Client: The target is a lipocalin/cytosolic fatty-acid binding domain-containing protein from Equus.

Target sequence: MKILLLTLVLGVVCADQEPQSETDYSLTPGEWYTTSIASDDTEKIQENGPLRGYSRRIECISNCSTVAITFYQKINGECRKYIVVGTSTKDDIYKVDFLGENYFQFIFKSSDSLVIYGENVDDEGKVTLVTELLAKEHSVSEQDYQKFKELTEEKGIPAENIEDIINTDDCPN

Starting nanobody, numbered sequentially along the chain: QVQLVESGGGLVQAGGSLRLSCAASGFLSSAYVLAWYRQAPGKEREWVAAILTHFDITKYADSVKGRFTISRDNAKNTVYLQMNSLKPEDTAVYYCYVKALGEYWGQGTQVTVSA

Computed backbone of the complex, before any changes:
């Protein structure tokens, strides 16, 4: 019985049979740069948009039960630095306060990229959906970009709403 | 094409309860946001309650916290608003709202709370 279970696991695991899900990706802390963002409300992520964030760093505290996210918001060409602190709820969902309440998950990770899905609830109760593609090296592979598009559409955000923002990131390190 | 039909409004005494229903003509299980709004005479439409379906989180306006409960039944394609401890200030037309591939609004149902 033990040997049979080990044999099945090794055979299946070597074939990468573990299911991939939105909650199976662990956060990788470090320096992360936003390359692309998408939203169901494109005005919020266009130039001067309040949810157009330029990431710099994600830090874990207490085994990632708390995260600190450093990013810039750029308004009329001026970068404003924010550090927001969020706590994990059950199911690896994080909550942070920034222009209302935000709930988000890390839904994909590769060696060089990270995808975040989030929902912003403003003070009037309006909900905005956002996906973000983060990169270690200021760019991502075509494969990871196509994965970002797929995940964005899976969340119900049209791929035509993707903004490739890295070329507008002139904020300090 | 999604249609939303509210029901369950009416006249109720202060301190009473009402349950609003919003029947959808499909796609409720694919919605990202389910919500209720209300509009009192001469005022702007205001948010009351929402379900964030991806995270299964419910949220409420401060004016209704502890008194109102939003819920859904995907098998019946229906969103509910249970309104308890009603006040005259809750008098309004209540609108169902669904966000999926598009934004959809119901026609509204009148709730009147008498002193």
């Amino acid at each position: 019985m033990k040997i049979l279970l080990l044999t099945l696991v090794l055979g299946v695991v070597c074939a990468d049979q573990e299911p991939q899900s939105e909650t199976d990706y662990s956060l990788t802390p470090g320096e992360w740069y936003t390359t692309s963002i998408a939203s169901d409300d494109t005005e919020k992520i266009q130039e001067n948009g309040p949810l157009r964030g330029y990431s710099r760093r994600i830090e874990c505290i207490s085994n990632c039960s708390t995260v600190a996210i450093t990013f810039y918001q750029k308004i009329n060409g001026e970068c404003r630095k924010y550090i927001v602190v969020g706590t994990s709820t059950k199911d690896d969902i994080y909550k942070v306060d920034f222009l209302g309440e935000n709930y988000f998950q890390f839904i994909f990770k590769s060696s060089d990229s990270l995808v975040i899905y989030g929902e912003n609830v403003d003070d009037e109760g309006k909900v905005t959906l956002v996906t973000e593609l983060l990169a270690k090296e200021h760019s991502v592979s075509e494969q990871d970009y196509q994965k970002f598009k797929e995940l964005t559409e899976e969340k119900g955000i049209p791929a035509e709403n993707i903004e490739d923002i890295i070329n507008t990131d002139d904020c300090p390190n | 094409q999604v249609q939303l039909v509210e029901s369950g409004g009416g006249l109720v005494q202060a301190g009473g309860s009402l349950r609003l229903s919003c029947a959808a003509s499909g796609f409720l299980s694919s919605a990202y946001v389910l919500a209720w709004y209300r509009q009192a005479p001469g005022k702007e439409r205001e948010w009351v309650a929402a379900i964030l379906t991806h995270f299964d989180i419910t949220k409420y306006a401060d004016s209704v916290k502890g008194r109102f409960t939003i819920s859904r039944d995907n098998a019946k394609n229906t969103v509910y608003l249970q309104m308890n401890s009603l006040k005259p200030e809750d008098t309004a037309v209540y609108y169902c709202y669904v966000k999926a591939l598009g934004e959809y609004w119901g026609q509204g149902t009148q709730v009147t709370v008498s002193a």

Consultant: All the structures and binding effects discussed here are computed predictions, not measurements.

Client: Does S29->A in the binder's CDR1 do anything to predicted binding at all?

Consultant: Not really, it's predicted to be neutral. Neither serine nor alanine makes lasting contact with the target here, so the missing hydroxyl has no interaction to give up. The starting design remains our template, the best design so far and the base for each new mutation.

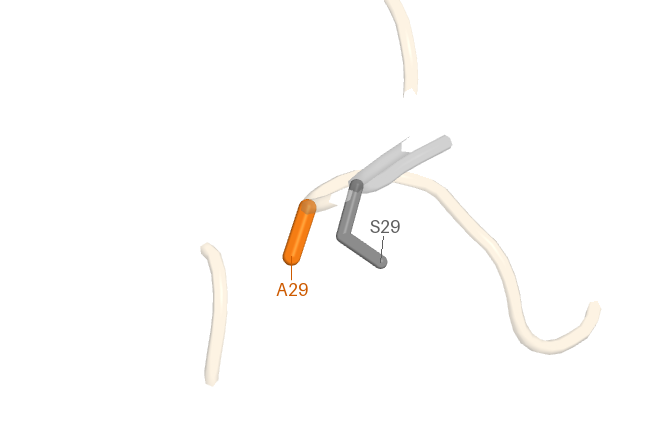
S29->A, with no target residue near enough to draw; close-ups show the old side chain in gray, the new one in orange and target residues in blue. Here and below, any dashes link polar atoms that lie close in one sampled model; the discussion ignores those that don't recur across predictions.

Client: What's the predicted binding outcome of I57->L in CDR2?

Consultant: No meaningful shift. Both side chains rest against the target's Y103, and their similar size and hydrophobicity probably make them interchangeable beside that ring. The binder's K59 gains a hydrogen bond to the same tyrosine, without a clear benefit. The template keeps I57.

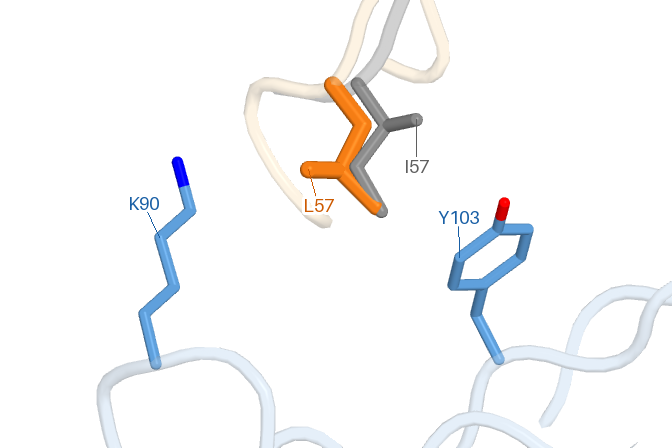
I57->L, with the target's K90 and Y103.

Client: Can the Y32->F variant, changed in CDR1, out-bind the template in the predictions?

Consultant: No, it's a predicted tie. Phenylalanine lies against the target's L129, K155 and G156, just as tyrosine does. The two differ only by a hydroxyl, which therefore seems to contribute little. Y32 stays.

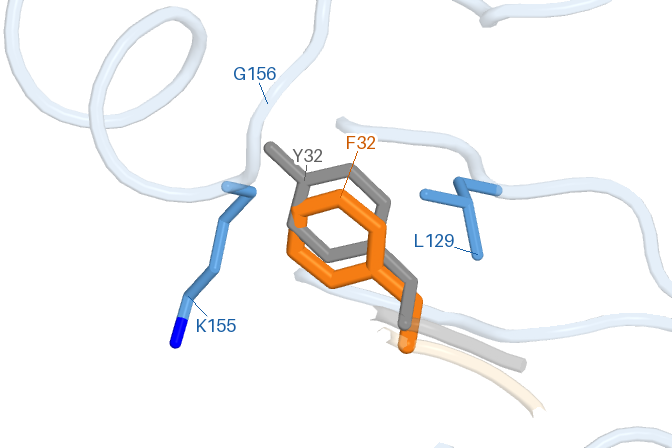
Y32->F, with the target's L129, K155 and G156.

Client: Could you tell me how predicted binding shifts, if at all, with V33->A in CDR1?

Consultant: It isn't predicted to shift. Alanine still reaches the target's V127, as valine does, so a small nonpolar group appears sufficient. The binder's Y32 loses touch with the target's K155, and its framework W47 with the target's E124, at no evident cost. The template keeps V33.

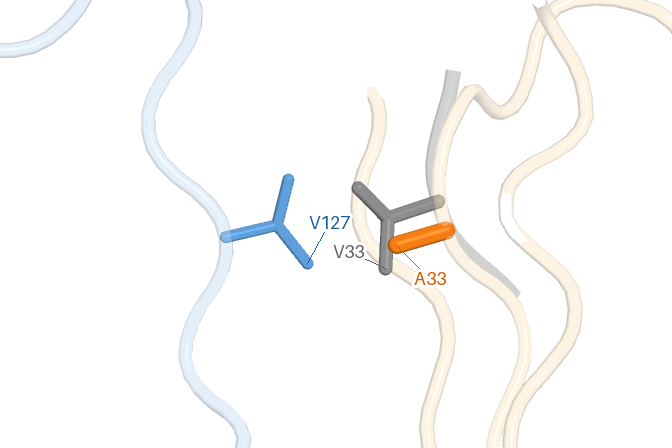
V33->A, with the target's V127.

Client: Does L52->I in CDR2 have any effect on expected binding?

Consultant: Yes, it's predicted to weaken it greatly. L52 nestles among the target's Y103, V121 and V127, a hydrophobic patch on its strands. With isoleucine, the binder has no reliable modelled placement, so there are no new contacts to compare. Isoleucine branches closer to the backbone, and my inference is that this patch needs leucine's shape as well as its hydrophobicity. L52 stays.

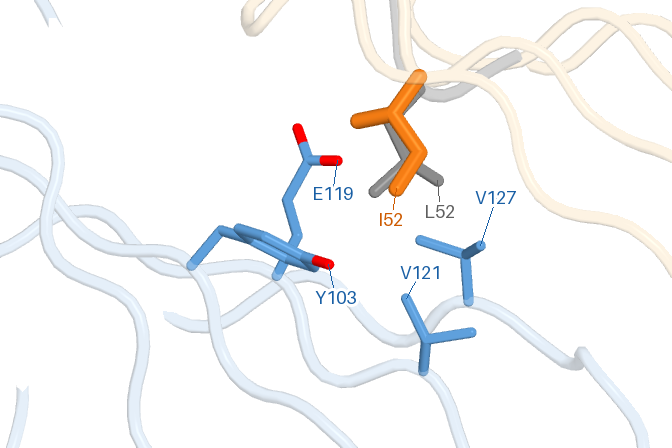
L52->I, with the target's Y103, E119, V121 and V127.

Client: What's the computed outcome of F55->D, also in CDR2?

Consultant: A reduction in predicted binding. F55 spreads across the target's I93, Y103, F104, Q105, Y117 and E119. With aspartate, the binder sits differently and residue 55 only grazes the target's Q17. A short, charged side chain probably cannot replace a ring on this partly aromatic surface, and the target's E119 may repel it too. We keep F55.

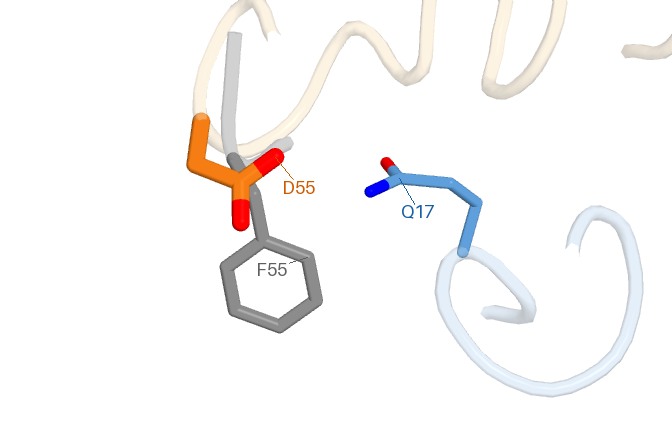
F55->D, with the old binder overlaid on the new pose and the target's Q17 drawn.

Client: Is a variant combining V33->Y in CDR1 with F55->W and K59->Y in CDR2 expected to out-bind the template?

Consultant: No, it's predicted to fall far short. In the template, V33 meets the target's V127 and F55 covers the surface around the target's Y103 and Y117. The binder's K59 forms a salt bridge with the target's E101 while leaning on its Y103 and V121. The variant has no dependable arrangement on the target. Larger rings may crowd the interface, and tyrosine cannot supply lysine's charge, but the blame can't be assigned to any one mutation. None is kept.

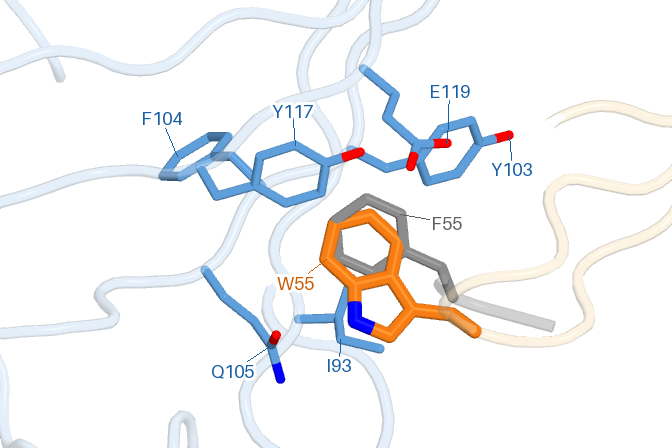
F55->W, with the variant overlaid on the earlier design's pose beside the target's I93, Y103, F104, Q105, Y117 and E119.

Client: Would it be possible to tell me how modelled binding shifts, if at all, with Y32->H in CDR1?

Consultant: It's predicted to shift upward. Histidine keeps tyrosine's contacts with the target's L129 and K155, gives up the one with G156, and adds a hydrogen bond to the backbone of the target's K155. The smaller ring may fit more easily beside that helix residue, and the new bond may help. This variant becomes the template.

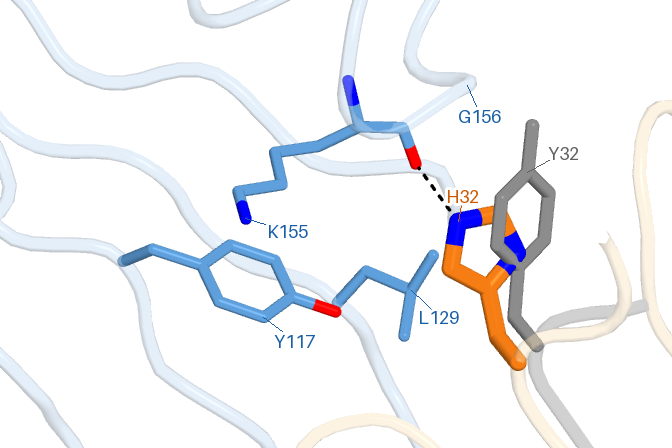
Y32->H, with the target's Y117, L129, K155 and G156.

Client: Do F55->K and I57->V in CDR2, together with K99->Y in CDR3, do anything to predicted binding?

Consultant: Yes, they're predicted to weaken it severely. In the template, F55 and I57 both touch the target's Y103, while K99 makes a salt bridge with the target's D40 and a hydrogen bond to the backbone of its V127. The variant's position on the target is too uncertain to read contacts from. Losing the ring at 55 or the charge at 99 could each be costly, but this step cannot separate the mutations. The template is unchanged.

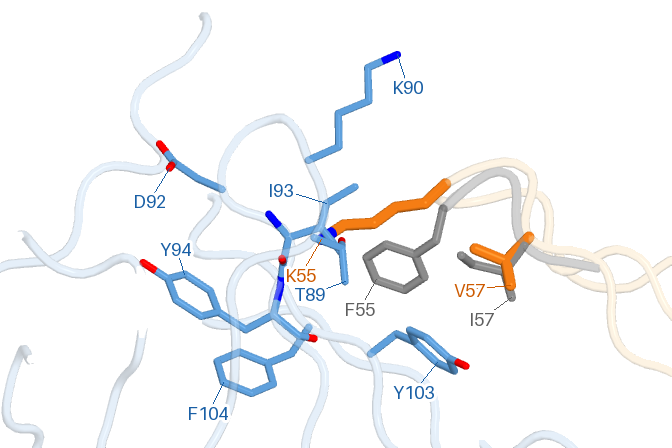
F55->K and I57->V, with the variant overlaid on the earlier design's pose near the target's T89, K90, D92, I93, Y94, Y103 and F104.

Client: What's the predicted outcome of combining S30->N in CDR1, T53->V in CDR2 and L101->G in CDR3?

Consultant: An improvement in predicted binding. Binder positions 30 and 53 have no persistent contact with the target before or after. L101 only brushes the target's G156, and glycine loses even that. The contacts don't explain the gain. The loops might settle more favorably, but that is conjecture, and no single mutation can take the credit. All three enter the template.

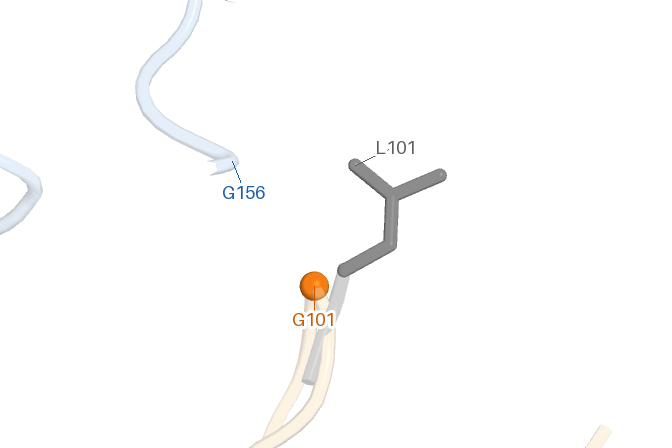
L101->G, with the target's G156.

Client: Can the D56->N variant, changed in CDR2, beat the template's predicted binding?

Consultant: No, it's expected to tie. D56 forms a salt bridge with the target's K90, whereas the uncharged asparagine holds no regular contact. That charge pair seems dispensable, perhaps because water competes for it. D56 stays.

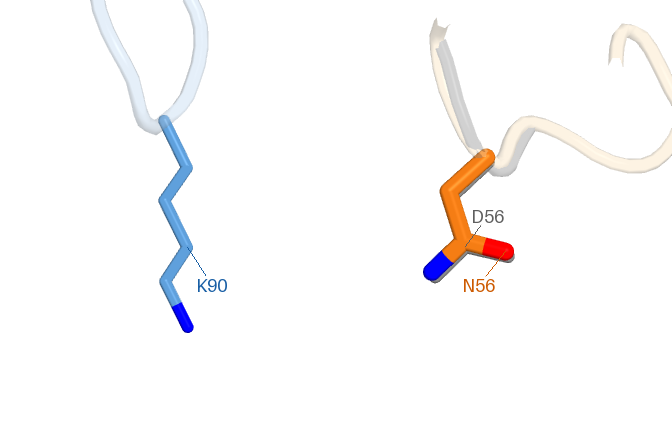
D56->N, with the target's K90.

Client: How does computed binding shift, if at all, with F55->S in CDR2?

Consultant: It's predicted to shift sharply downward. The template's F55 touches the target's I93, Y103, F104, Y117 and E119, but serine reaches only I93. Since uncharged serine does badly as well as aspartate, the likeliest shared cause is the loss of the ring's broad nonpolar contact. The template retains F55.

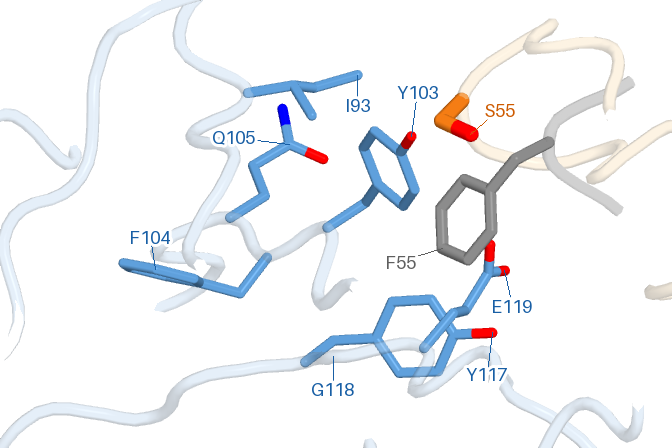
F55->S, with the target's I93, Y103, F104, Q105, Y117, G118 and E119.

Client: Does K99->R in CDR3 make any difference to predicted binding?

Consultant: Yes, it's predicted to weaken it by a wide margin. Arginine lies against the target's D40 and keeps the salt bridge, but loses lysine's hydrogen bond to the backbone of the target's V127. The binder's D56 also loses its bridge to the target's K90, and its K59 no longer touches the target's V121. Positive charge alone is apparently not enough. Lysine's compact tip may serve both partners where arginine's broad, flat end cannot. K99 stays.

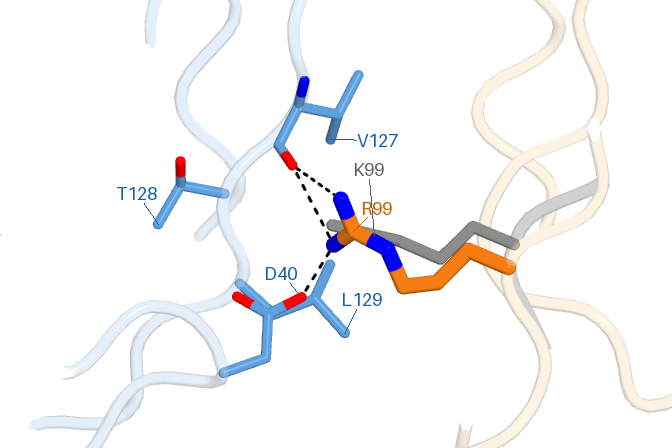
K99->R, with the target's D40, V127, T128 and L129.

Client: What's the expected binding outcome of H32->A in CDR1?

Consultant: A predicted improvement. Alanine keeps the contact with the target's L129 but loses histidine's contact and hydrogen bond with K155. Meanwhile, the binder's H54 comes against the target's K155, and its K59 gains contact and a hydrogen bond with the target's Y103. The binder's H54 also gives up a hydrogen bond to the target's Q105, and its D56 loses the salt bridge with the target's K90.

So histidine's hydrogen bond isn't essential. With tyrosine and phenylalanine level, histidine ahead of them and alanine ahead of histidine, I infer that less bulk at 32 lets the binder seat better. A32 joins the template.

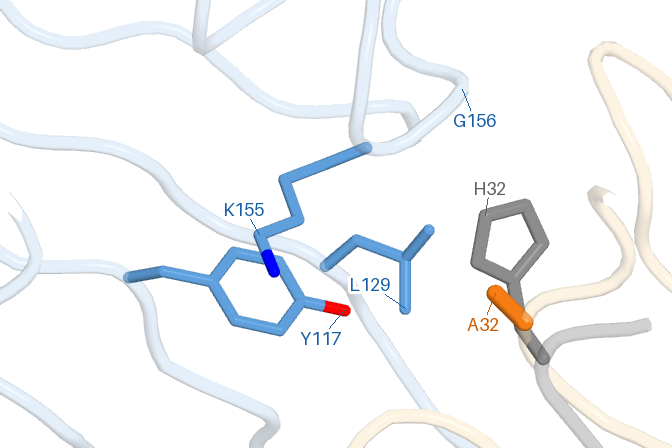
H32->A, with the target's Y117, L129, K155 and G156.

Client: On this template, can S29->A in CDR1 deliver stronger predicted binding?

Consultant: No, it's a predicted tie. As before, neither residue engages the target in any sustained way, even with nearby binder positions 30 and 32 changed. S29 stays.

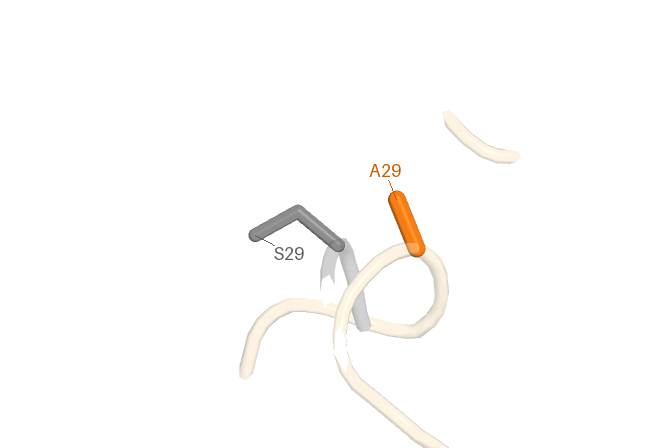
S29->A, with no target residue close enough to appear.

Client: Which design comes out best overall?

Consultant: The current template, which carries S30->N, Y32->A, T53->V and L101->G relative to the start. Its predicted binding is far better than the starting design's, and its interface is modelled with confidence.

Its sequence is: QVQLVESGGGLVQAGGSLRLSCAASGFLSNAAVLAWYRQAPGKEREWVAAILVHFDITKYADSVKGRFTISRDNAKNTVYLQMNSLKPEDTAVYYCYVKAGGEYWGQGTQVTVSA

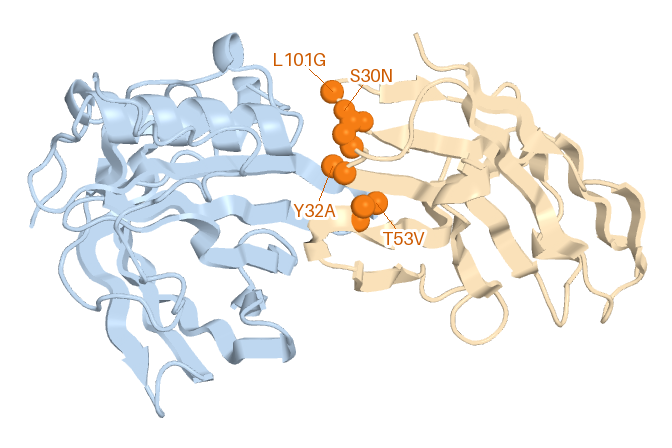
The whole final complex, with the target in pale blue, the binder in pale orange and side chains that differ from the start as orange spheres.

Client: What does this target want from a binder?

Consultant: The predictions favor a CDR2 that closely fits the target's strands. That means leucine at binder position 52 against the target's Y103, V121 and V127, and phenylalanine at 55 across the surface from I93 to Y117 and E119. They also favor lysine at 99, reaching both the target's D40 and the backbone of its V127, and a small residue at 32 beside the target's L129.

The binder's K59 pairs with the target's E101, its H54 meets the target's Y117 and K155, and its W47 meets the target's E124 and G125, though none is changed alone to show its worth. N30, V53 and G101 in the binder are favored as a set. There is latitude for alanine at 29 or 33, leucine at 57 and asparagine at 56.

The predictions argue against small polar or acidic residues at 55, large rings at 32, and the multiple swaps that replace F55 along with K59 or K99. Even the conservative-looking L52->I and K99->R are best avoided, as those positions appear to need a particular shape as well as the right chemistry.